# Fitting a nanobody to a strand and a helix of a DUF1987 protein

How can a binder grip a surface where hydrophobic groups lie among charges that prefer to stay in water? Our target, a DUF1987 domain-containing protein from the Bacteroidota/Chlorobiota group, poses this problem at a site made of a short strand, a helix and acidic loops. None of these binders has been made or tested, so all structures and outcomes are computed predictions.

Target sequence: MSEDLKIDGTEDSPTIELNAERGEIVISGRSLPEDAFSFYAPVMNWISSYISSPKSESVFIFKLEYFNTASAKQIFKIVGMANDLSKTHKVSVKWYYDEGDRDMLSSGERFSKLTNLPFEYIQN

Starting nanobody: QVQLVESGGSLVQPGGSLRLSCAASGRTSSLKAMGWFRQAPGKEREFVAAILLGYGLTNYADSAKGRFTLSRDNTKNTVYLQMNSLKPDDTAVYYCAALDRYELRLRPEYYKYWGQGTQVTVSS

Here is the predicted structure of the unmutated complex.
């Protein structure tokens, strides 16, 4: 149903790759947009549409080097939508972190504790 | 297929303003992203601004932020680039580009359709 959506990242904004046919939602890079709500709004709209007719299995992939508090709120909403989908479909999360980046690993663990989603933590 | 025609380029003094237009014709219903690139003599074509059609997300190169505004007229299949506070460094040929996928790409090689270019010269 949904078409794919891709947004190239910058030094301050992440790369977004949303693939409906593969059931893959990938957010990577650095997330420091001046207006996190407006930046992520297309992502929220896409996921909402995807969830209305999803694949049997979906994978949410977070490969973030850094994100600020405003972005954390948006990421939390995305994880929440994944969690809601998981009540009826197979959903997993892949959370990447750099060696020694305890803060990034801990952020993934905190999001995981608020859900019933299987998180896989992958060191870069 | 799709033809893009730019207009509005001219000679202006530093600090001046210009409005560029890009009119699309042909199979315009297939277009899902449109944007502007520019090329100064001896330089590679560089990103200025782009919009995801349908989603309304715009993005700007750092050099354009705060000075340029990308907008769209749905009734005419036309995008506009309002350029304010123009500087000599903005002197270039400005090209309209478009894609038939929801992709906001920063590199010119991803774009399928190109206009002929319109010259902007900022000089006293």
């Amino acid at each position: 149903m949904s078409e794919d959506l891709k947004i190239d990242g910058t030094e301050d904004s992440p790369t977004i790759e949303l693939n409906a046919e593969r059931g893959e939602i990938v957010i990577s890079g650095r997330s420091l947009p001046e207006d996190a709500f407006s930046f992520y709004a297309p992502v929220m709209n896409w996921i909402s549409s995807y969830i209305s007719s999803p694949k049997s299995e979906s994978v949410f992939i977070f490969k973030l080097e850094y994100f600020n508090t405003a972005s954390a709120k948006q990421i939390f909403k995305i994880v929440g939508m994944a969690n809601d989908l998981s009540k009826t479909h197979k959903v997993s999360v892949k959370w990447y972190y750099d060696e020694g980046d305890r803060d990034m690993l801990s952020s993934g663990e905190r999001f995981s504790k608020l859900t019933n989603l299987p998180f896989e933590y992958i060191q870069n | 297929q799709v033809q893009l025609v730019e207009s509005g380029g001219s000679l202006v003094q530093p600090g001046g303003s210009l409005r560029l237009s890009c009119a699309a014709s042909g199979r315009t219903s297939s277009l899902k992203a449109m944007g502007w690139f520019r090329q100064a003599p001896g330089k590679e074509r560089e990103f200025v601004a782009a919009i995801l059609l349908g989603y309304g997300l715009t993005n700007y190169a750092d050099s354009a932020k705060g000075r340029f505004t990308l907008s769209r007229d749905n009734t005419k299949n036309t995008v506009y680039l309002q350029m304010n506070s123009l500087k000599p460094d903005d002197t270039a040929v400005y090209y309209c580009a478009a894609l038939d996928r929801y992709e906001l790409r920063l590199r010119p090689e991803y774009y399928k359709y190109w206009g002929q270019g319109t010259q902007v010269t900022v000089s006293s």

Numbering is sequential along each chain and follows no antibody scheme.

In the starting model, the nanobody's third binding loop, CDR3, forms backbone hydrogen bonds with target Lys6 and Asp8. CDR2 lies against target Leu5, Ile7 and Pro42, while CDR1 makes a salt bridge to target Glu3. Every mutation is in the binder, and each variant is built from the best design so far.

## 1. Leu57Tyr

Leu57 in CDR2 touches Ile7 on the target's strand and Pro42 on its helix. The model suggests that Leu57Tyr leaves affinity far lower than before. No reliable bound structure emerges, but the longer, rigid ring may not fit between strand and helix. Leucine stays.

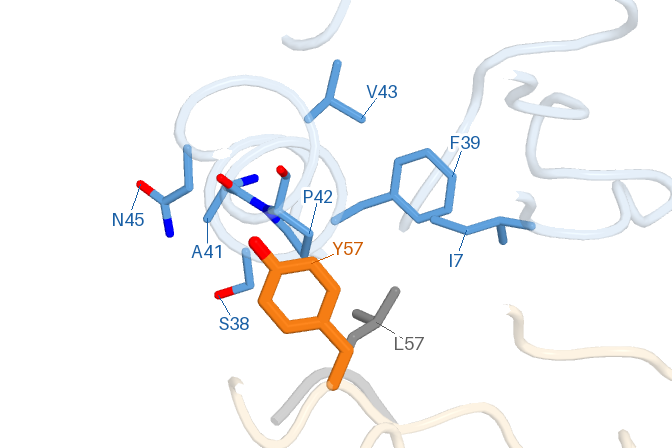
Leu57Tyr laid onto the earlier pose, with the old side chain gray, the new one orange and target residues, including Ile7, Phe39 and Pro42, blue. These views use one predicted model apiece and draw its polar contacts as dashes; the text follows the consensus of the predictions, so the two can differ.

## 2. Leu106Trp

Leu106 in CDR3 rests against target Asp8 and hydrogen-bonds to it through the binder's backbone. Given Leu106Trp, the model would expect greatly diminished binding. It cannot place this variant with confidence. The bulky indole may crowd the target loop and disturb that bond, and the mutation is dropped.

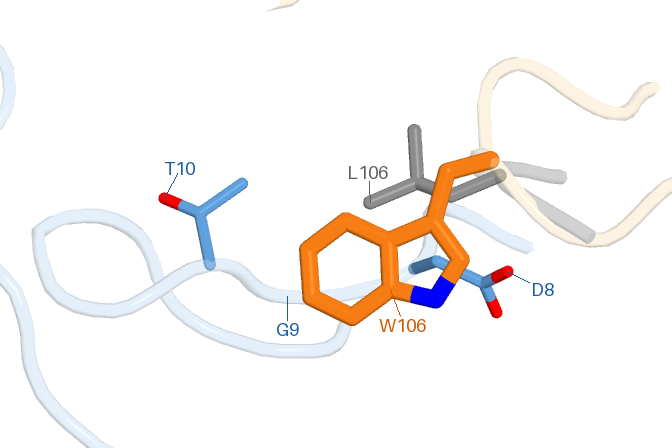
Leu106Trp on the earlier pose, beside target Asp8, Gly9 and Thr10.

## 3. Leu52Val

Leu52 in CDR2 makes a hydrophobic contact with target Ile7. Leu52Val is flagged in the prediction as probably much looser than the best design so far, and is discarded. Its contacts are uncertain. Valine is shorter and branches nearer the backbone, so it may fail to reach the target.

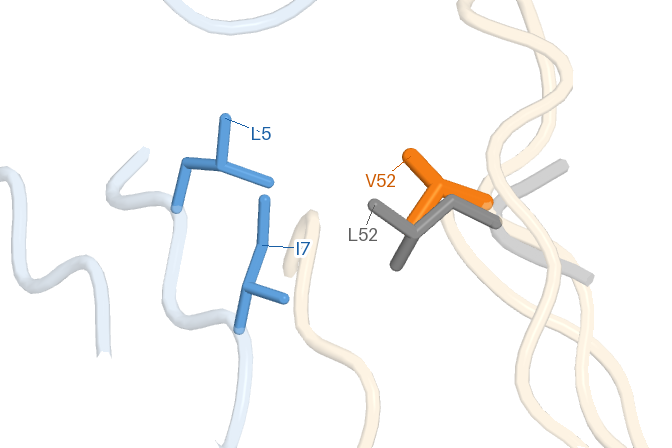
Leu52Val with target Leu5 and Ile7.

## 4. Tyr55Met

Tyr55 in CDR2 lies against target Leu5 and Pro42. In the model, the Tyr55Met mutant looks like a large step backward, with no convincing complex. Methionine is hydrophobic but flexible, and may be a poor substitute for a broad, flat ring. Tyrosine stays.

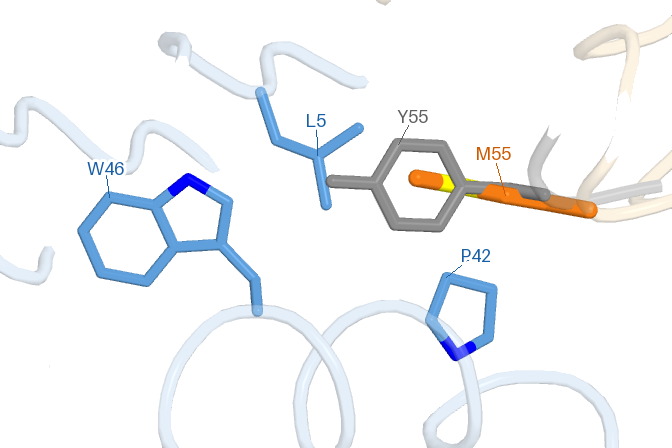
Tyr55Met with target Leu5, Pro42 and Trp46.

## 5. Leu52Arg, Tyr55His and Leu106Trp

This variant changes Leu52, which touches target Ile7; Tyr55, which touches target Leu5 and Pro42; and Leu106, which meets target Asp8. It is predicted to engage the target far less strongly than the best design so far, and is set aside.

No dependable structure is available. Leu106Trp is already damaging alone, so we cannot tell how much the added polarity in CDR2 costs.

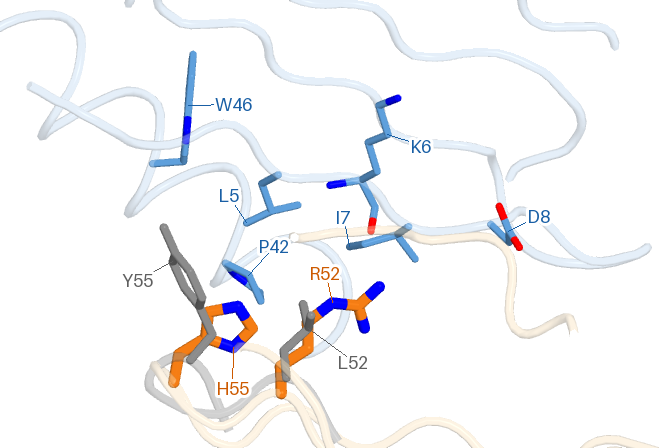
Tyr55His and Leu52Arg on the earlier pose, near target Leu5, Ile7, Asp8 and Pro42.

## 6. Tyr102Asn

Tyr102 in CDR3 pairs its backbone with that of target Lys6. The model suggests that Tyr102Asn leaves affinity much lower, with the binding geometry unresolved, so tyrosine is kept. Asparagine has the same backbone groups, which implicates the side chain. Perhaps nonpolar bulk here helps to seat and shelter the hydrogen bond.

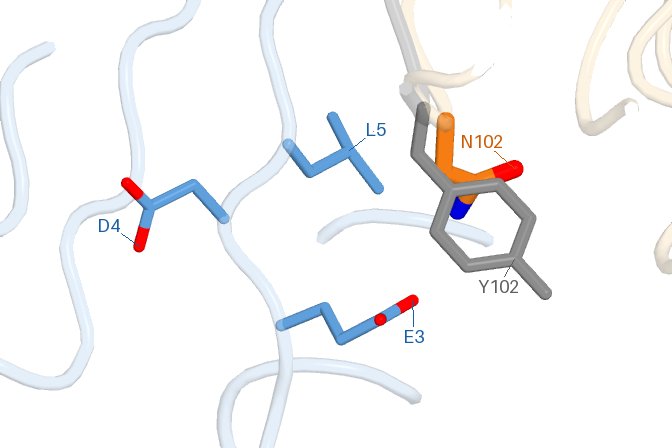
Tyr102Asn on the earlier pose, near target Glu3, Asp4 and Leu5.

## 7. Leu104Lys

Leu104 in CDR3 hydrogen-bonds, backbone to backbone, with target Lys6 and Asp8, and touches Ile7 between them. Given Leu104Lys, the model would expect sharply diminished binding, and it finds no trustworthy arrangement. Burying a charge beside the target's isoleucine would probably cost hydration without supplying a partner. Leucine remains.

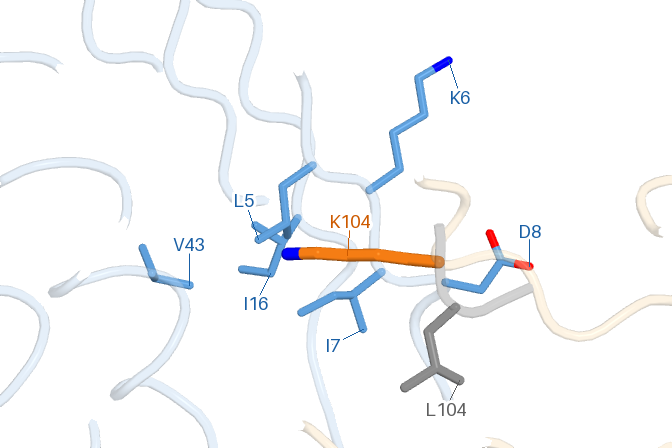
Leu104Lys on the earlier pose, near target Lys6, Ile7, Asp8 and Ile16.

## 8. Glu103Trp

Glu103 in CDR3 leans against target Lys6. In the prediction, the Glu103Trp mutant looks like a wash. Tryptophan touches the same lysine, suggesting that this position has room to spare and does not need a negative charge. With no clear gain, glutamate stays.

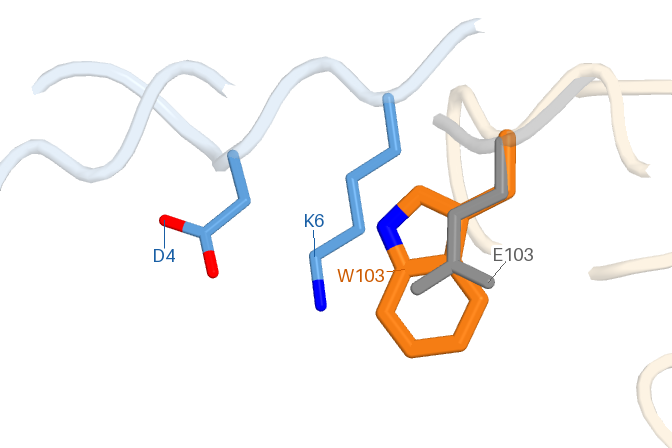
Glu103Trp with target Asp4 and Lys6.

## 9. Tyr55Ser

Serine keeps a hydroxyl at position 55 but removes the ring that meets target Leu5 and Pro42. The Tyr55Ser variant is predicted to engage the target much less strongly than the best design so far, and is dropped. Its placement is uncertain, but lost packing surface is a likely cause.

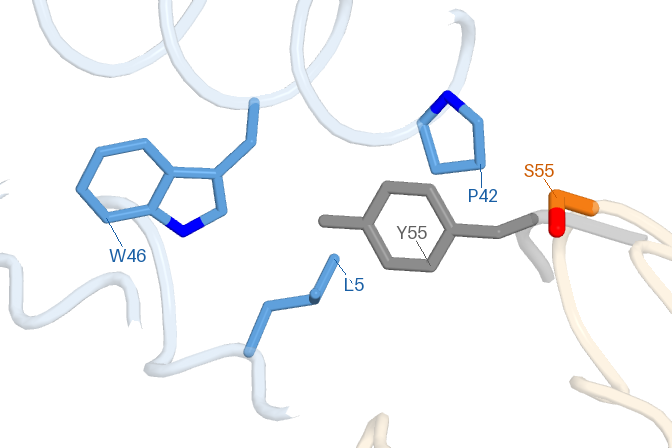
Tyr55Ser on the earlier pose, near target Leu5, Pro42 and Trp46.

## 10. Glu103Pro

Glu103 touches target Lys6 and sits between two binder residues that pair with the target's backbone. The model suggests that Glu103Pro leaves affinity far lower than before, and offers no reliable complex. Since tryptophan is tolerated, losing the charge is an unlikely explanation. Proline's constrained backbone probably distorts the paired segment. Glutamate is retained.

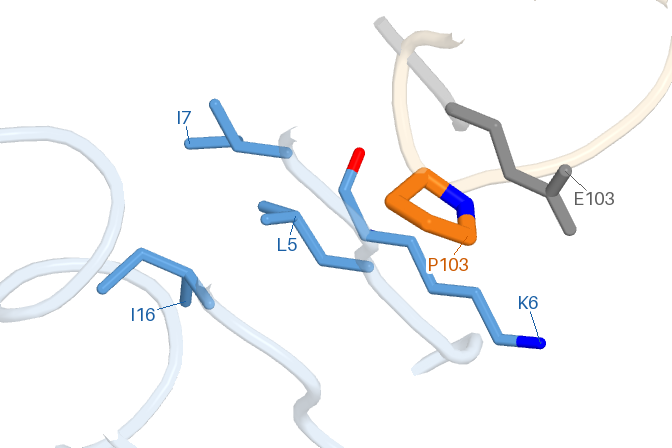
Glu103Pro on the earlier pose, near target Leu5, Lys6 and Ile7.

## 11. Ala33Ser

Ala33 in CDR1 has no consistent contact with the target. Given Ala33Ser, the model would expect improved binding, and this becomes the best design so far. Serine makes no lasting contact either, so the interface does not explain the gain. Its hydroxyl might help organize the binder's own loops.

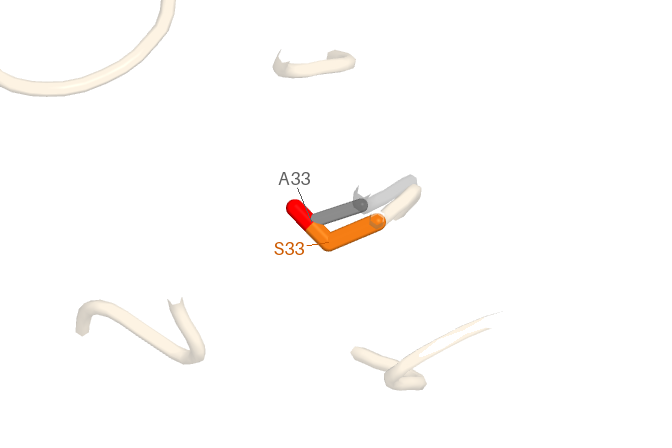
Ala33Ser, with no target residue close enough to draw.

## 12. Tyr55Ile

In the design carrying Ser33, Tyr55 rests on target Pro42. Tyr55Ile is flagged by the model as probably far looser than the best design so far, with no settled binding mode. As with methionine, hydrophobicity alone seems insufficient, which points to the ring's shape. The mutation is not kept.

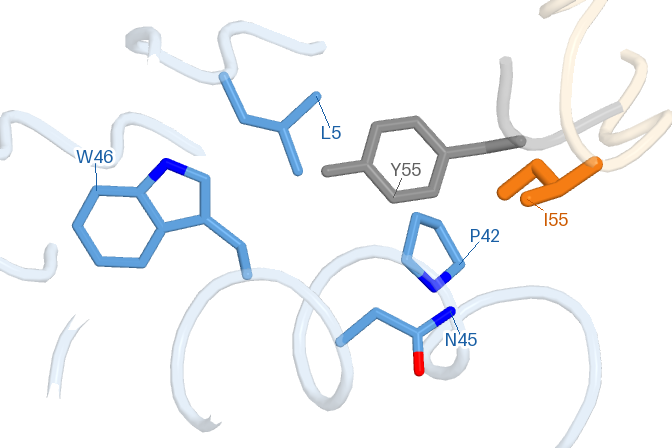
Tyr55Ile with target Leu5, Pro42, Asn45 and Trp46.

## 13. Leu104Ser

Serine at position 104 could keep the backbone bonds to target Lys6 and Asp8, but shortens the side chain that meets target Ile7. As modelled, the Leu104Ser mutant looks like a major step backward, and its contacts cannot be assigned. Together with the lysine result, this suggests that backbone pairing needs hydrophobic support. Leucine stays.

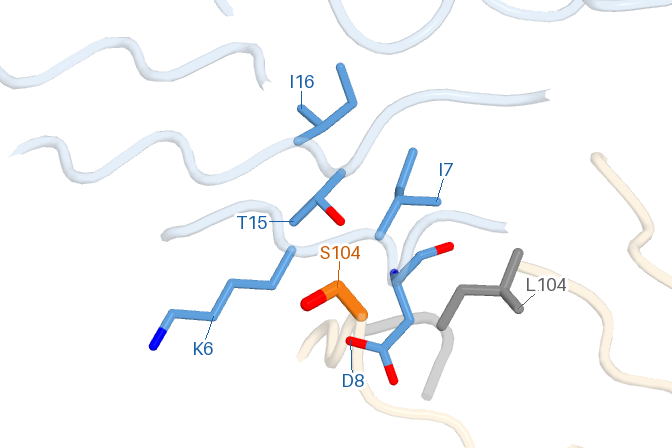
Leu104Ser on the earlier pose, near target Lys6, Ile7 and Asp8.

## 14. Tyr55Phe, Leu106Ser and Arg107Ser

Tyr55 touches target Pro42, Leu106 contacts and hydrogen-bonds to target Asp8, and Arg107 in CDR3 only grazes that aspartate. The variant replacing all three is predicted to engage the target more strongly than the best design so far, and all three mutations are carried forward.

Phe55 meets Ala41, Pro42 and Asn45 on the target's helix. Ser106 keeps the backbone bond to target Asp8 and adds another hydrogen bond to it, while Ser107 remains marginal. Binder Asn59 gains a bond to the same aspartate's backbone, but binder Leu52 and Leu57 lose contact with target Ile7 and Pro42, respectively.

A ring without its hydroxyl may sit better on the helix, and a small hydrogen-bond donor may suit the acidic loop. No single mutation can be given the credit.

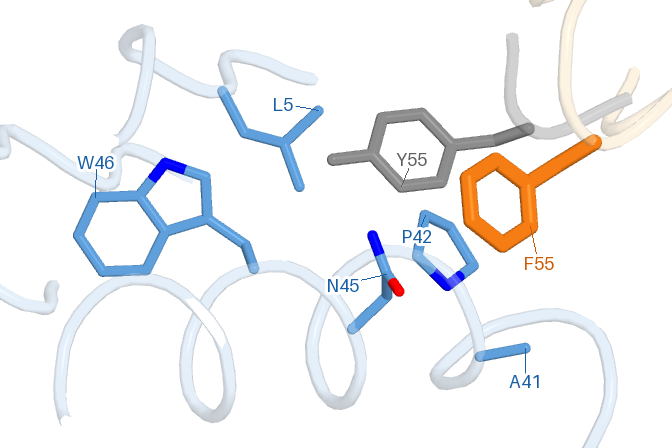
Tyr55Phe with target Leu5, Ala41, Pro42, Asn45 and Trp46.

## 15. Lys32Arg

Lys32 in CDR1 forms a salt bridge with target Glu3. The model suggests that Lys32Arg leaves affinity higher than before, and the mutation is adopted. Arginine bridges to the same glutamate, so no new partner explains the gain. Its planar guanidinium may offer the carboxylate better hydrogen-bond geometry.

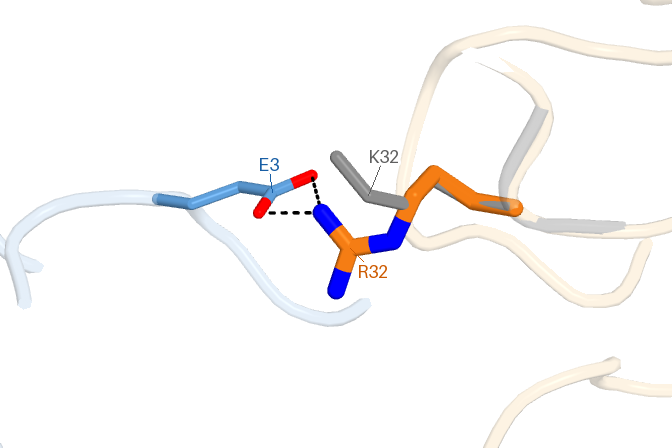
Lys32Arg with target Glu3.

## 16. Arg32Asn, Phe55Thr and Leu104Asn

Arg32 pairs with target Glu3, Phe55 covers the helix around target Pro42, and Leu104 lies along target Lys6, Ile7 and Asp8. Given small polar replacements at all three, the model would expect greatly diminished binding, and none is kept.

No credible complex is found. The variant removes a charge, a ring and a hydrophobic side chain at once, so their costs cannot be separated.

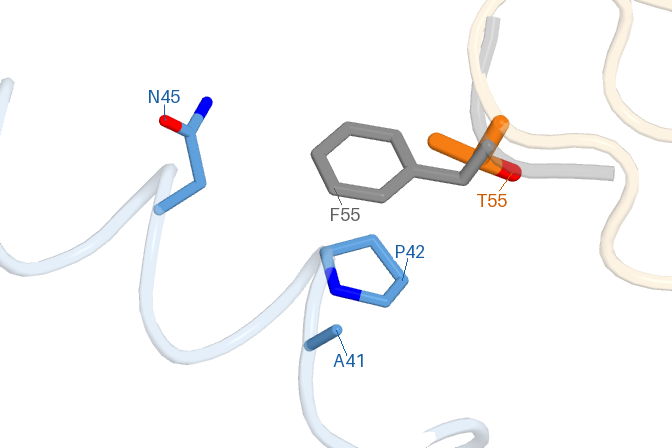
Phe55Thr on the earlier pose, near target Ala41, Pro42 and Asn45.

## 17. Lys112Asp

Lys112 in CDR3 makes no persistent contact with the target. Lys112Asp is flagged in the prediction as probably tighter than the best design so far, and is carried forward. Aspartate also lacks a regular target partner, leaving the result unexplained by contacts. The charge reversal might influence how CDR3 folds against the nanobody.

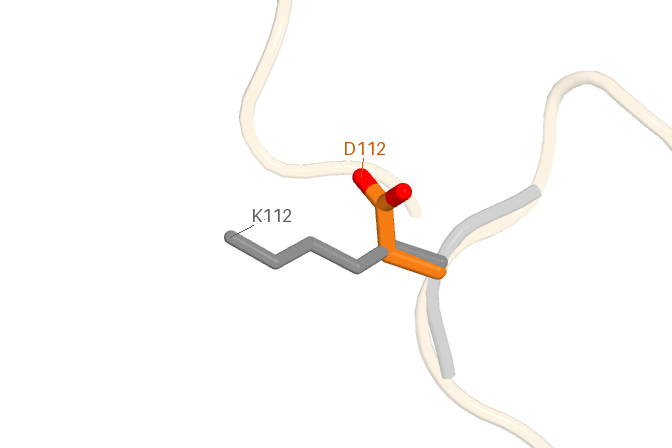
Lys112Asp, with no target residue near enough to show.

## 18. Tyr102Val

Tyr102 now touches target Glu3 and Leu5 as well as pairing with the backbone of target Lys6. In the model, the Tyr102Val mutant looks like a wash, so tyrosine stays. Valine preserves all these contacts. Unlike asparagine, it is nonpolar and favors an extended backbone, which may matter more here than an aromatic ring.

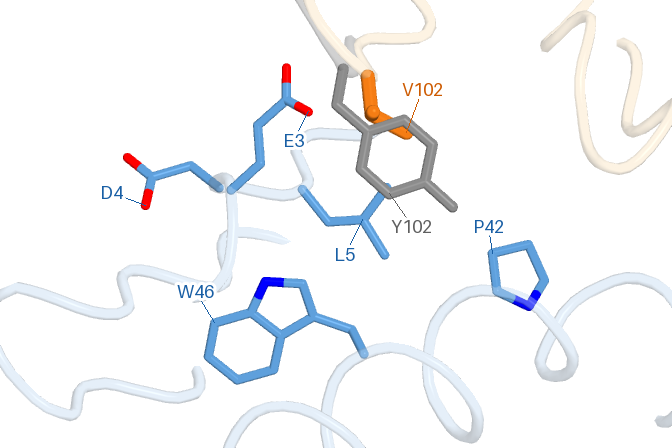
Tyr102Val with target residues including Glu3, Asp4 and Leu5.

## What this target wants from a binder

The best design overall is variant 17, which carries Lys32Arg, Ala33Ser, Tyr55Phe, Leu106Ser, Arg107Ser and Lys112Asp. It is predicted to bind far better than the starting nanobody, and its interface is modelled with confidence.

Final sequence: QVQLVESGGSLVQPGGSLRLSCAASGRTSSLRSMGWFRQAPGKEREFVAAILLGFGLTNYADSAKGRFTLSRDNTKNTVYLQMNSLKPDDTAVYYCAALDRYELRSSPEYYDYWGQGTQVTVSS

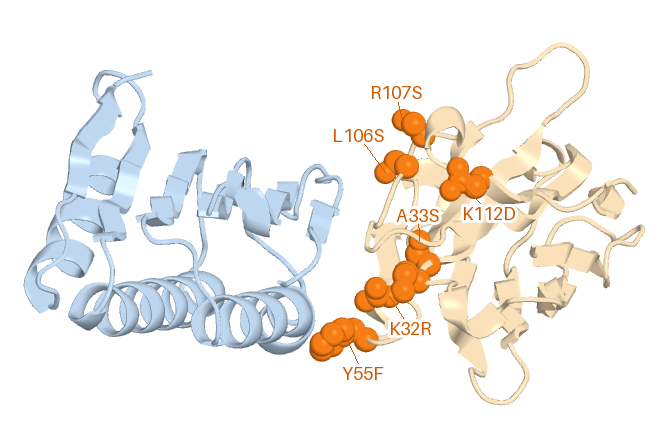
The whole final complex, with the target pale blue, the binder pale orange and side chains that differ from the start as orange spheres.

The predictions favor a CDR3 that pairs with the backbone of target Lys6 and Asp8 and supports those bonds with nonpolar side chains. That means leucine at binder position 104, against target Ile7, and tyrosine or valine at 102. Position 103 accepts glutamate or tryptophan.

In CDR2, they favor a six-membered aromatic ring at 55 over target Pro42. Leucines are favored at 52 and 57, which in the final model touch target Pro42 and Phe39, respectively.

Around this core, the favored design supplies partners for the target's acidic loops. Binder Arg32 pairs with target Glu3, while binder Asn59, Arg105 and Ser106 engage target Asp8, and framework Lys65 bridges to target Asp12. The charge match is imperfect, since binder Asp62 lies near target Glu11 and binder Arg105 near target Lys6, and no variant probes either pairing. Binder Ser33 and Asp112 are favored for reasons the contacts do not reveal.

The predictions argue against lysine or serine at 104, proline at 103, asparagine at 102, loss of the ring at 55, shortening to valine at 52, and large aromatic side chains at 57 or 106.